Mutating a nanobody against UPF0235 protein Shel_02050

A helical glutamate, met at once by aromatic, basic and polar side chains of the starting nanobody, was the most distinctive residue of this site on UPF0235 protein Shel_02050 from Slackia heliotrinireducens.

Target sequence: MISDTLGPMSSDVTQIPIHATPKAQRNAVAGVKADDTGRLEVQVRVTVAPEGGKANKAVCETLAKAIGVSKSKVSIVRGETSRHKMAQVEAPSADIEAWMDGLPRL

Starting nanobody: QVQLVESGGGSVQPGGSLRLSCVVSGYTSSIYMVGWFRQVPGKGLEWVSGILRRSGNAYYADSVKGRFTISQDNAKNTVYLQMNSLKPEDTAMYYCAAKDRSDSFSNEYDYWGKGTQVTVSS

Nothing here was measured: the structures were predicted, and every effect reflects a score computed for the modelled interface. Numbering runs sequentially along each chain and follows no antibody scheme.

That glutamate, target Glu97, contacted binder Tyr32 in CDR1 and Arg101, Ser104 and Phe105 in CDR3. CDR2 lay against target Asp101 on the same helix and Arg105 in the tail. On the target's strands, Leu40 was covered by binder Met33, Leu52 and Tyr59, while the framework's Trp47 rested on target Ala34, Thr37 and Gly38. Each mutant was made from the running best and compared with it, beginning with this design.

1. Asn107→Gly, in CDR3, was computed to be favorable and became the running best. The asparagine had hydrogen-bonded to target Thr37 and leaned on Arg39, whereas glycine held no lasting contact. The salt bridge from binder Arg54 to target Asp101 and the hydrogen bond from binder Ser104 to target Glu97 also went, as did a close approach of like charges between binder Lys65 and target Lys33. These changes do not readily explain a gain. Perhaps the loop benefited from the extra room or the backbone angles that glycine allows.

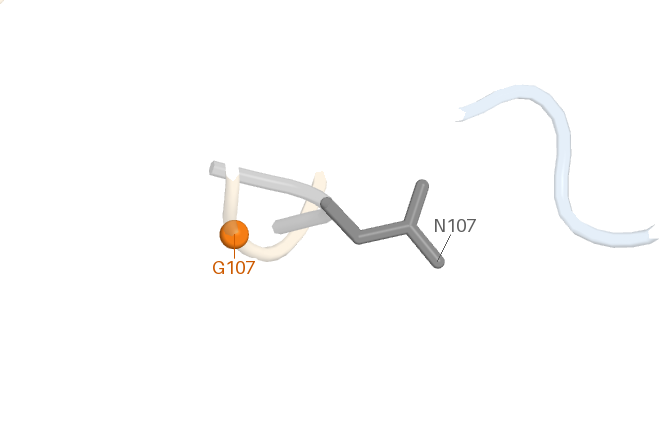
Asn107→Gly with the old binder laid onto the new pose, old side chain in gray and new residue in orange; target residues, blue in close-ups, are too distant to be drawn here. Dashes in these pictures mark polar contacts in a single prediction; the text counts only contacts that most of the models share.

2. Arg53→Ile/Lys99→Ile, in CDR2 and CDR3 respectively, was superior by the score, and both mutations were carried forward. Neither position touched the target steadily before or after, but binder Phe105 gained packing against target Ile16. The effect was presumably indirect, through loop shape or the removal of positive charge, and it could not be assigned to either mutation alone.

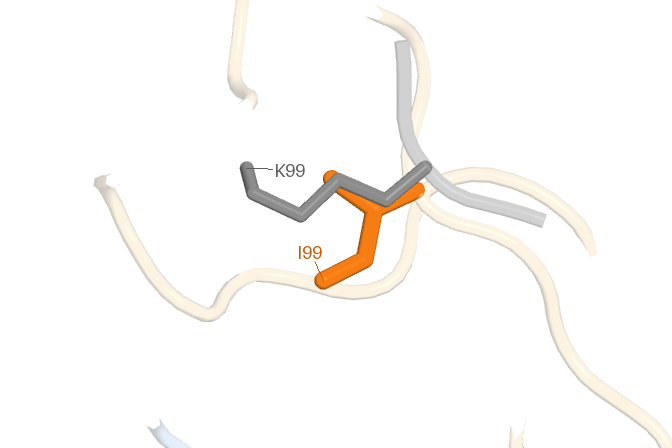
Lys99→Ile, with no target residue near enough to be drawn.

3. Leu52→Ser in CDR2 left the score about level, so the running best kept its leucine. Packing against target Leu40 was lost, and the serine only grazed target Asp101. Meanwhile binder Arg54 settled against target Ala98 and formed a salt bridge with Asp101, which may have made up for the missing hydrophobic contact.

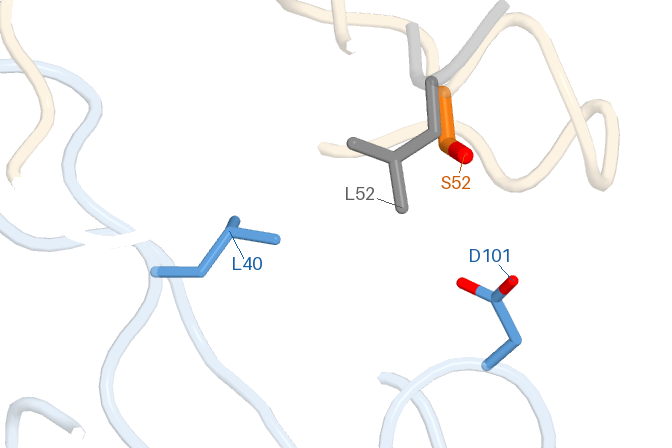
Leu52→Ser beside target Leu40 and Asp101.

4. Ser104→Arg in CDR3 was computed to be favorable, and this mutant took over as the running best. By this stage the serine had no stable partner. Arginine reached target Ser93 with a hydrogen bond and Glu97 with a salt bridge. Its long, positively charged side chain seems to have suited this acidic helix face, even with binder Arg101 already paired to the same glutamate.

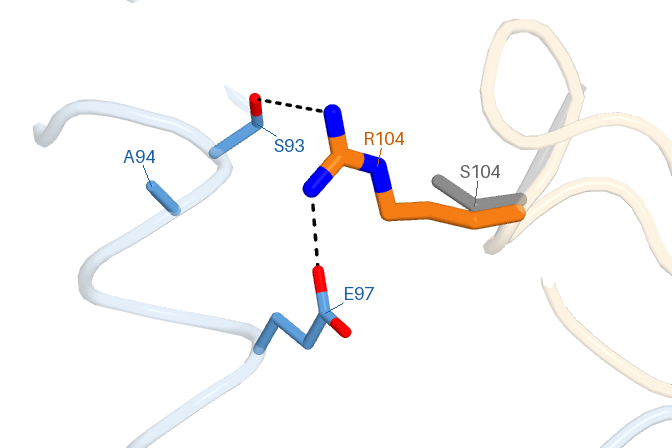
Ser104→Arg with target Ser93, Ala94 and Glu97.

5. Ala58→Thr/Arg101→Tyr, in CDR2 and CDR3, was computed to be roughly neutral and was not retained. Threonine turned a faint contact with target Arg105 into a hydrogen bond. Tyrosine replaced the salt bridge to target Glu97 with a hydrogen bond and packing against the same residue. Either both exchanges mattered little, or a gain at one offset a loss at the other.

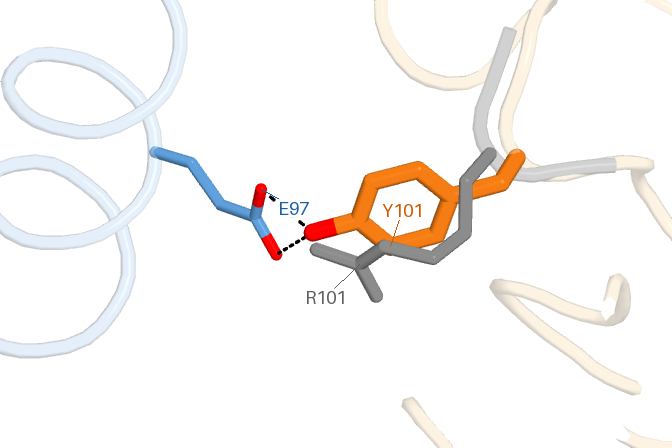
Arg101→Tyr next to target Glu97.

6. Arg104→Trp in CDR3 was inferior by the score, and arginine stayed. The indole lay against target Glu97 and Met100, giving up the hydrogen bond to Ser93 and the salt bridge to Glu97. Next door, binder Phe105 lost target Ile16 and Glu97 and picked up Gln15. Added nonpolar surface was apparently a poor trade for charge pairing, and the bulky ring may also have displaced its neighbor.

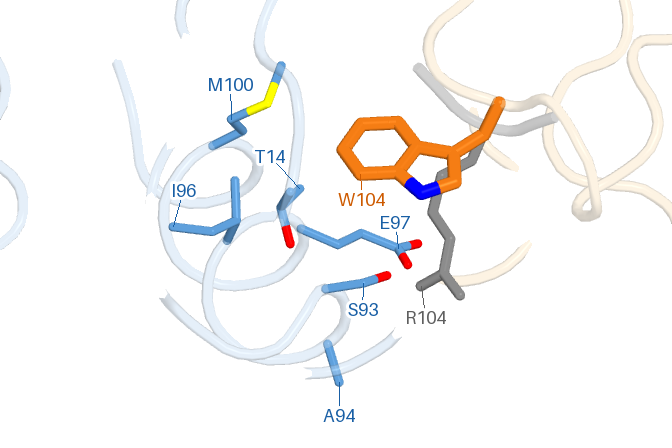
Arg104→Trp among target residues including Ser93, Glu97 and Met100.

7. Tyr59→Lys/Ser106→Ile, in CDR2 and CDR3, was computed to be strongly unfavorable and was discarded. In the running best, the tyrosine covered target Val32, Leu40 and Arg105, and the serine's backbone hydrogen-bonded to target Arg39. The mutant could not be placed reliably on the target, so its contacts were unknown. Lysine would plausibly be a poor match for a hydrophobic patch bordered by arginine, but the isoleucine could also have disturbed CDR3.

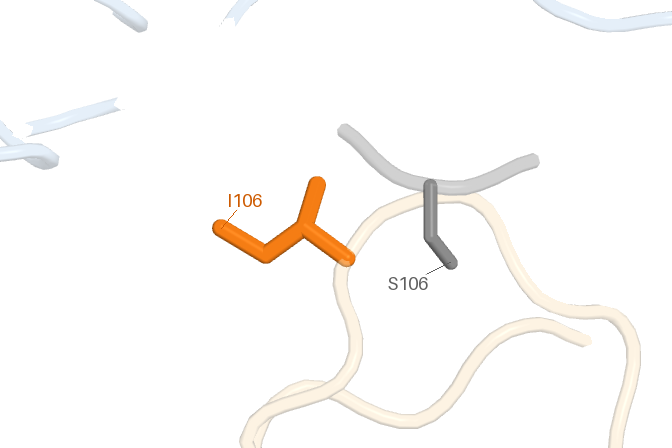
Ser106→Ile with the mutant laid onto the earlier design's pose and no target residue close enough to draw.

8. With Ser55→Thr in CDR2, the score was essentially unchanged, and so the running best stood. Both side chains rested against target Asp101. There was evidently room for an extra methyl group, but it found no new partner.

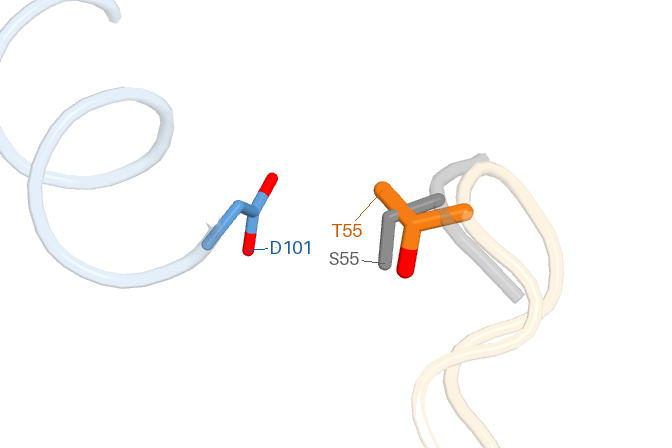
Ser55→Thr alongside target Asp101.

9. Gly107→Leu in CDR3 was far inferior by the score, and glycine was kept. Where glycine had only brushed target Arg39, leucine packed against both Arg39 and Leu40, while binder Phe105 lost target Ile16. More contact at the mutated position therefore did not mean a better design. As with the original asparagine, a side chain here may have interfered with the way the loop sat.

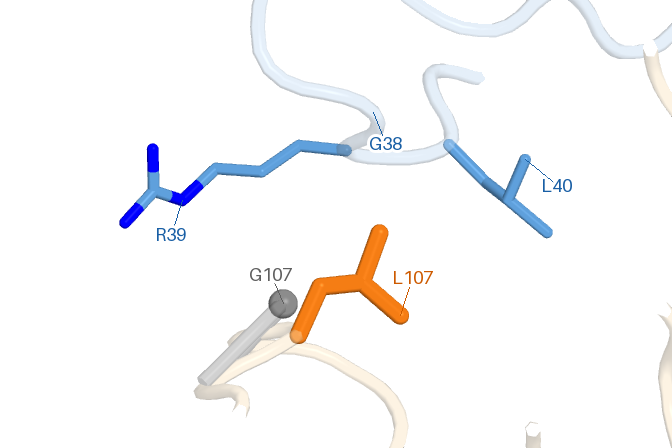
Gly107→Leu with target Gly38, Arg39 and Leu40.

10. Tyr32→Asp/Phe105→Tyr, in CDR1 and CDR3, was computed to be unfavorable and was dropped. Aspartate lost the tyrosine's packing on target Glu97, whose negative charge it shared. Phenylalanine had nestled among target Thr14, Ile16, Ile96, Glu97 and Met100, but its replacement lay on just Pro17 and Met100. Binder Arg54 regained its salt bridge to target Asp101 without rescuing the mutant. A hydroxyl may fit badly in the largely nonpolar groove between strand and helix, though the two mutations were not separated.

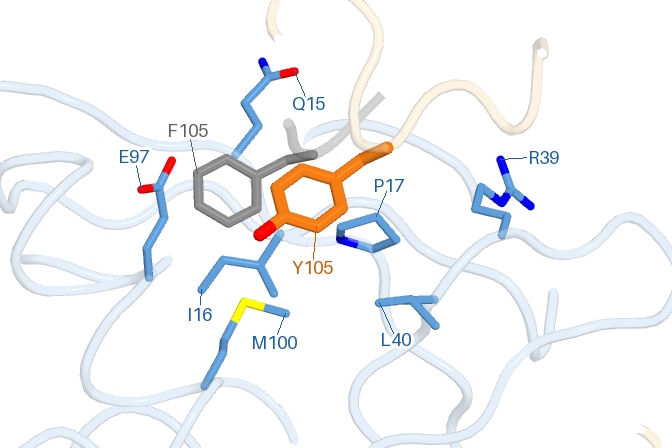
Phe105→Tyr amid target residues including Ile16, Pro17, Glu97 and Met100.

11. Arg54→Thr/Phe105→Asn, in CDR2 and CDR3, scored as inferior to the running best and was set aside. The arginine had only skimmed target Glu97, and threonine had no consistent contact. Asparagine exchanged all the phenylalanine's packing for contact with target Gln15, and binder Tyr32 came off Glu97. The small polar amide in place of a ring looks the likelier cause, although a contribution from position 54 cannot be excluded.

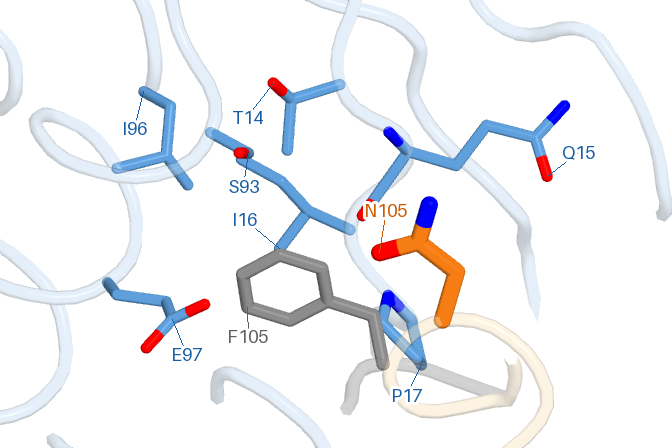
Phe105→Asn with nearby target residues including Thr14, Gln15, Ile16 and Ile96.

12. Tyr59→Met/Tyr109→Phe, in CDR2 and CDR3, was computed to be highly unfavorable, and neither mutation was kept. Methionine held on to target Leu40 and reached Ala34, but let go of Val32 and Arg105. The salt bridge from binder Asp62 to target Lys33 also disappeared. Phenylalanine packed against target Gly38, which Tyr109 had hardly touched. A flexible hydrophobic chain may be unable to replace a broad ring at position 59, with the caveat that the hydroxyl at 109 was removed too.

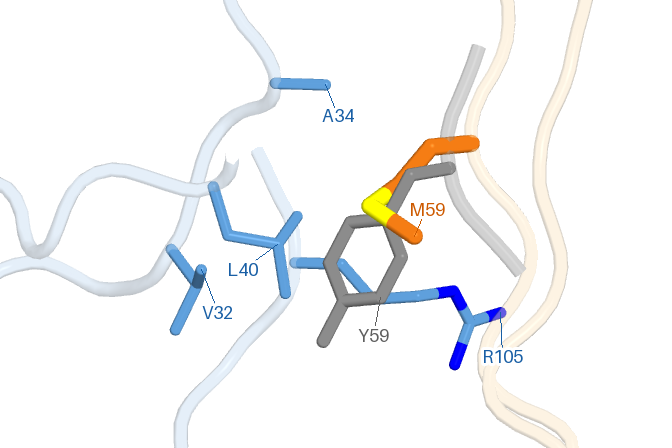
Tyr59→Met with target Val32, Ala34, Leu40 and Arg105.

13. Phe105→Met, alone in CDR3, was inferior by the score and was not adopted. In place of the ring's steady packing, methionine made only glancing contact with target Thr14, Gln15, Pro17, Arg39 and Met100. Binder Ser55 also lost target Asp101. Because this mutant isolated position 105, it gave the clearest indication that hydrophobicity was not enough there: the groove seemed to prefer a flat, rigid ring.

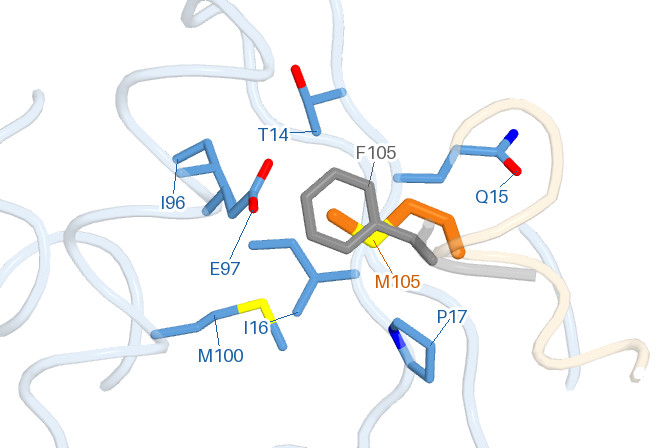
Phe105→Met surrounded by target residues including Thr14, Ile16, Pro17, Ile96 and Met100.

14. Tyr32→Phe/Tyr109→Arg, in CDR1 and CDR3, was inferior by a wide margin in the score, leaving the running best in place. The tyrosines' packing on target Glu97 and light touch on Thr37 and Gly38, respectively, were gone, and neither new residue found a stable partner. The whole nanobody shifted, separating binder Asp62 from target Lys33 and binder Phe105 from target Thr14. The contacts did not reveal which mutation set off the movement.

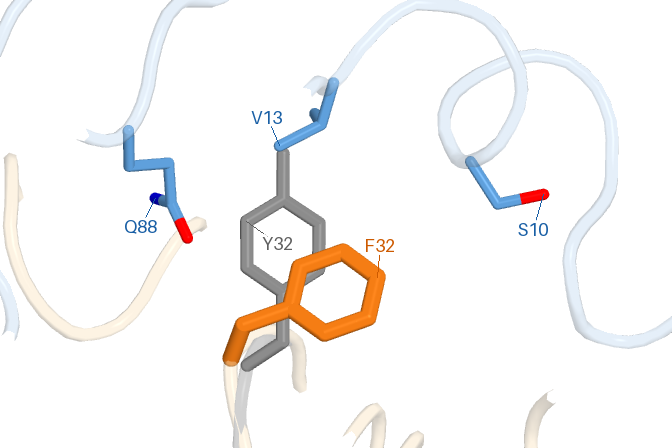
Tyr32→Phe with the old binder laid onto the new pose, showing target Ser10, Val13 and Gln88.

15. Asn57→Tyr in CDR2 was computed to be very unfavorable, so asparagine remained. Tyrosine still lay against target Arg105, but the hydrogen bond to the backbone of target Asp101 was lost. Binder Tyr32 and Ser55 also left target Glu97 and Asp101, and a new hydrogen bond from binder Tyr109 to the backbone of target Gly38 did not compensate. The short amide probably held CDR2 at a distance from the helix that a large ring could not reproduce.

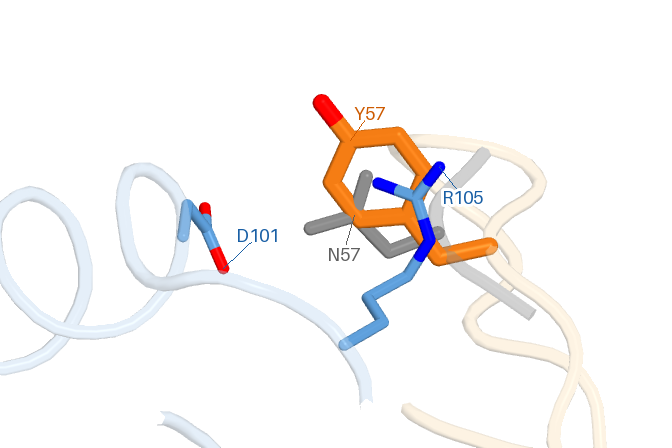
Asn57→Tyr near target Asp101 and Arg105.

16. Ser55→Lys in CDR2 came out inferior by the score and was rejected. Although target Asp101 offered an opposite charge, lysine formed no salt bridge and scarcely touched the residue that serine had packed against. Binder Leu52 also lost target Leu40. Since threonine had been tolerated, compact size seems to have mattered more here than complementary charge.

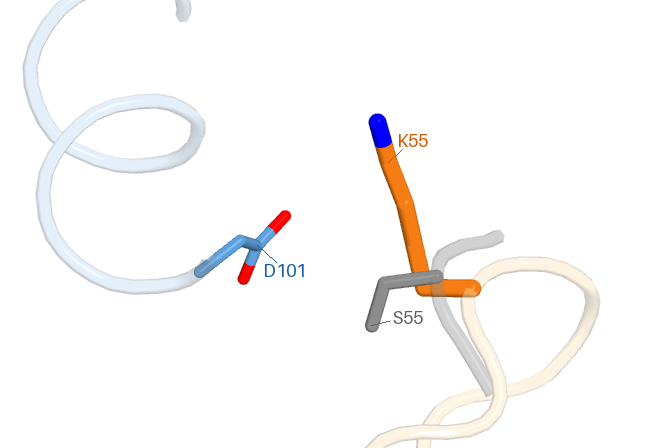
Ser55→Lys beside target Asp101.

17. Gly107→Glu in CDR3 was computed to be unfavorable and was not carried forward. Glutamate merely grazed target Pro17, Arg39 and Met86, with no salt bridge to the arginine. Binder Arg54 gained a salt bridge to target Asp101, and binder Tyr109 a hydrogen bond to the target's Gly38 backbone. However, binder Phe105 lost target Ile16 and Glu97, and binder Tyr32 lost Glu97 too. Amide, aliphatic and acidic side chains had all trailed glycine, suggesting a need for space or backbone freedom.

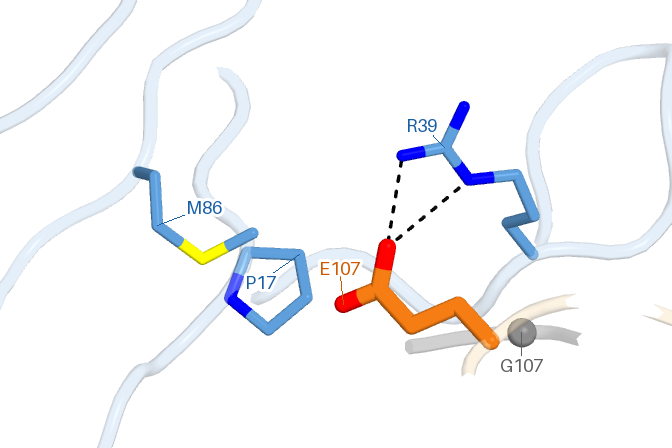
Gly107→Glu with target Pro17, Arg39 and Met86.

18. Phe105→Asp/Tyr109→Ile, both in CDR3, was inferior by the score, and the running best was unchanged. Aspartate abandoned the phenylalanine's partners for target Pro17, and isoleucine lost the tyrosine's faint contacts. Binder Arg104 gained a hydrogen bond to the backbone of target Gln15, while binder Tyr32 lost Glu97. A carboxylate would be expected to avoid a nonpolar groove edged by glutamate, though the mutation at 109 may have shared the blame.

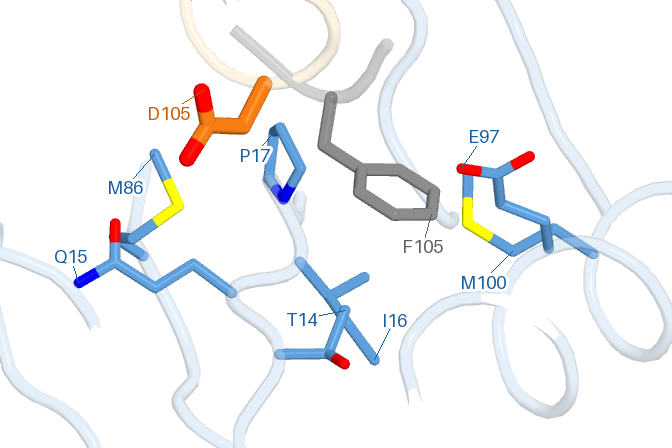
Phe105→Asp among target residues including Gln15, Ile16, Pro17, Glu97 and Met100.

The best design overall was mutant 4, carrying Arg53→Ile/Lys99→Ile/Ser104→Arg/Asn107→Gly. It was far superior to the starting nanobody by the score, and its interface was predicted with confidence.

Final sequence: QVQLVESGGGSVQPGGSLRLSCVVSGYTSSIYMVGWFRQVPGKGLEWVSGILIRSGNAYYADSVKGRFTISQDNAKNTVYLQMNSLKPEDTAMYYCAAIDRSDRFSGEYDYWGKGTQVTVSS

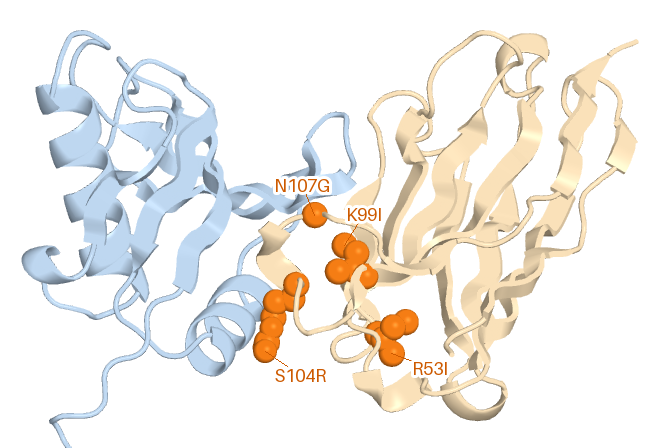
The whole final complex, with the target in pale blue, the binder in pale orange and the side chains that differ from the start as orange spheres.

In CDR3, the predictions favored phenylalanine at binder position 105, seated among target Thr14, Ile16, Ile96, Glu97 and Met100. Beside it they favored arginine at 104, reaching target Ser93 and Glu97, and glycine at 107. Binder Tyr32 and Arg101 completed the group around the glutamate. The isoleucines at 53 and 99 helped as a pair without any steady contact of their own.

In CDR2, the predictions favored asparagine at 57 for the backbone of target Asp101 and a small residue, serine or threonine, at 55. Tyrosine at 59, spanning target Val32, Leu40 and Arg105, also looked worth keeping, although it was only changed in double mutants, as were the tyrosines at 32 and 109. Binder Met33, Trp47, Asp62 and Lys65 contributed contacts but were never varied.

The predictions argued against adding a side chain at 107, placing large residues at 55 or 57, trading the charge at 104 for aromatic bulk, or putting a flexible or polar residue at 105. A nearby opposite charge on the target was not sufficient reason to add a charged residue: that was favorable at 104, where a salt bridge formed in the model, and unfavorable at 55 and 107, where none did.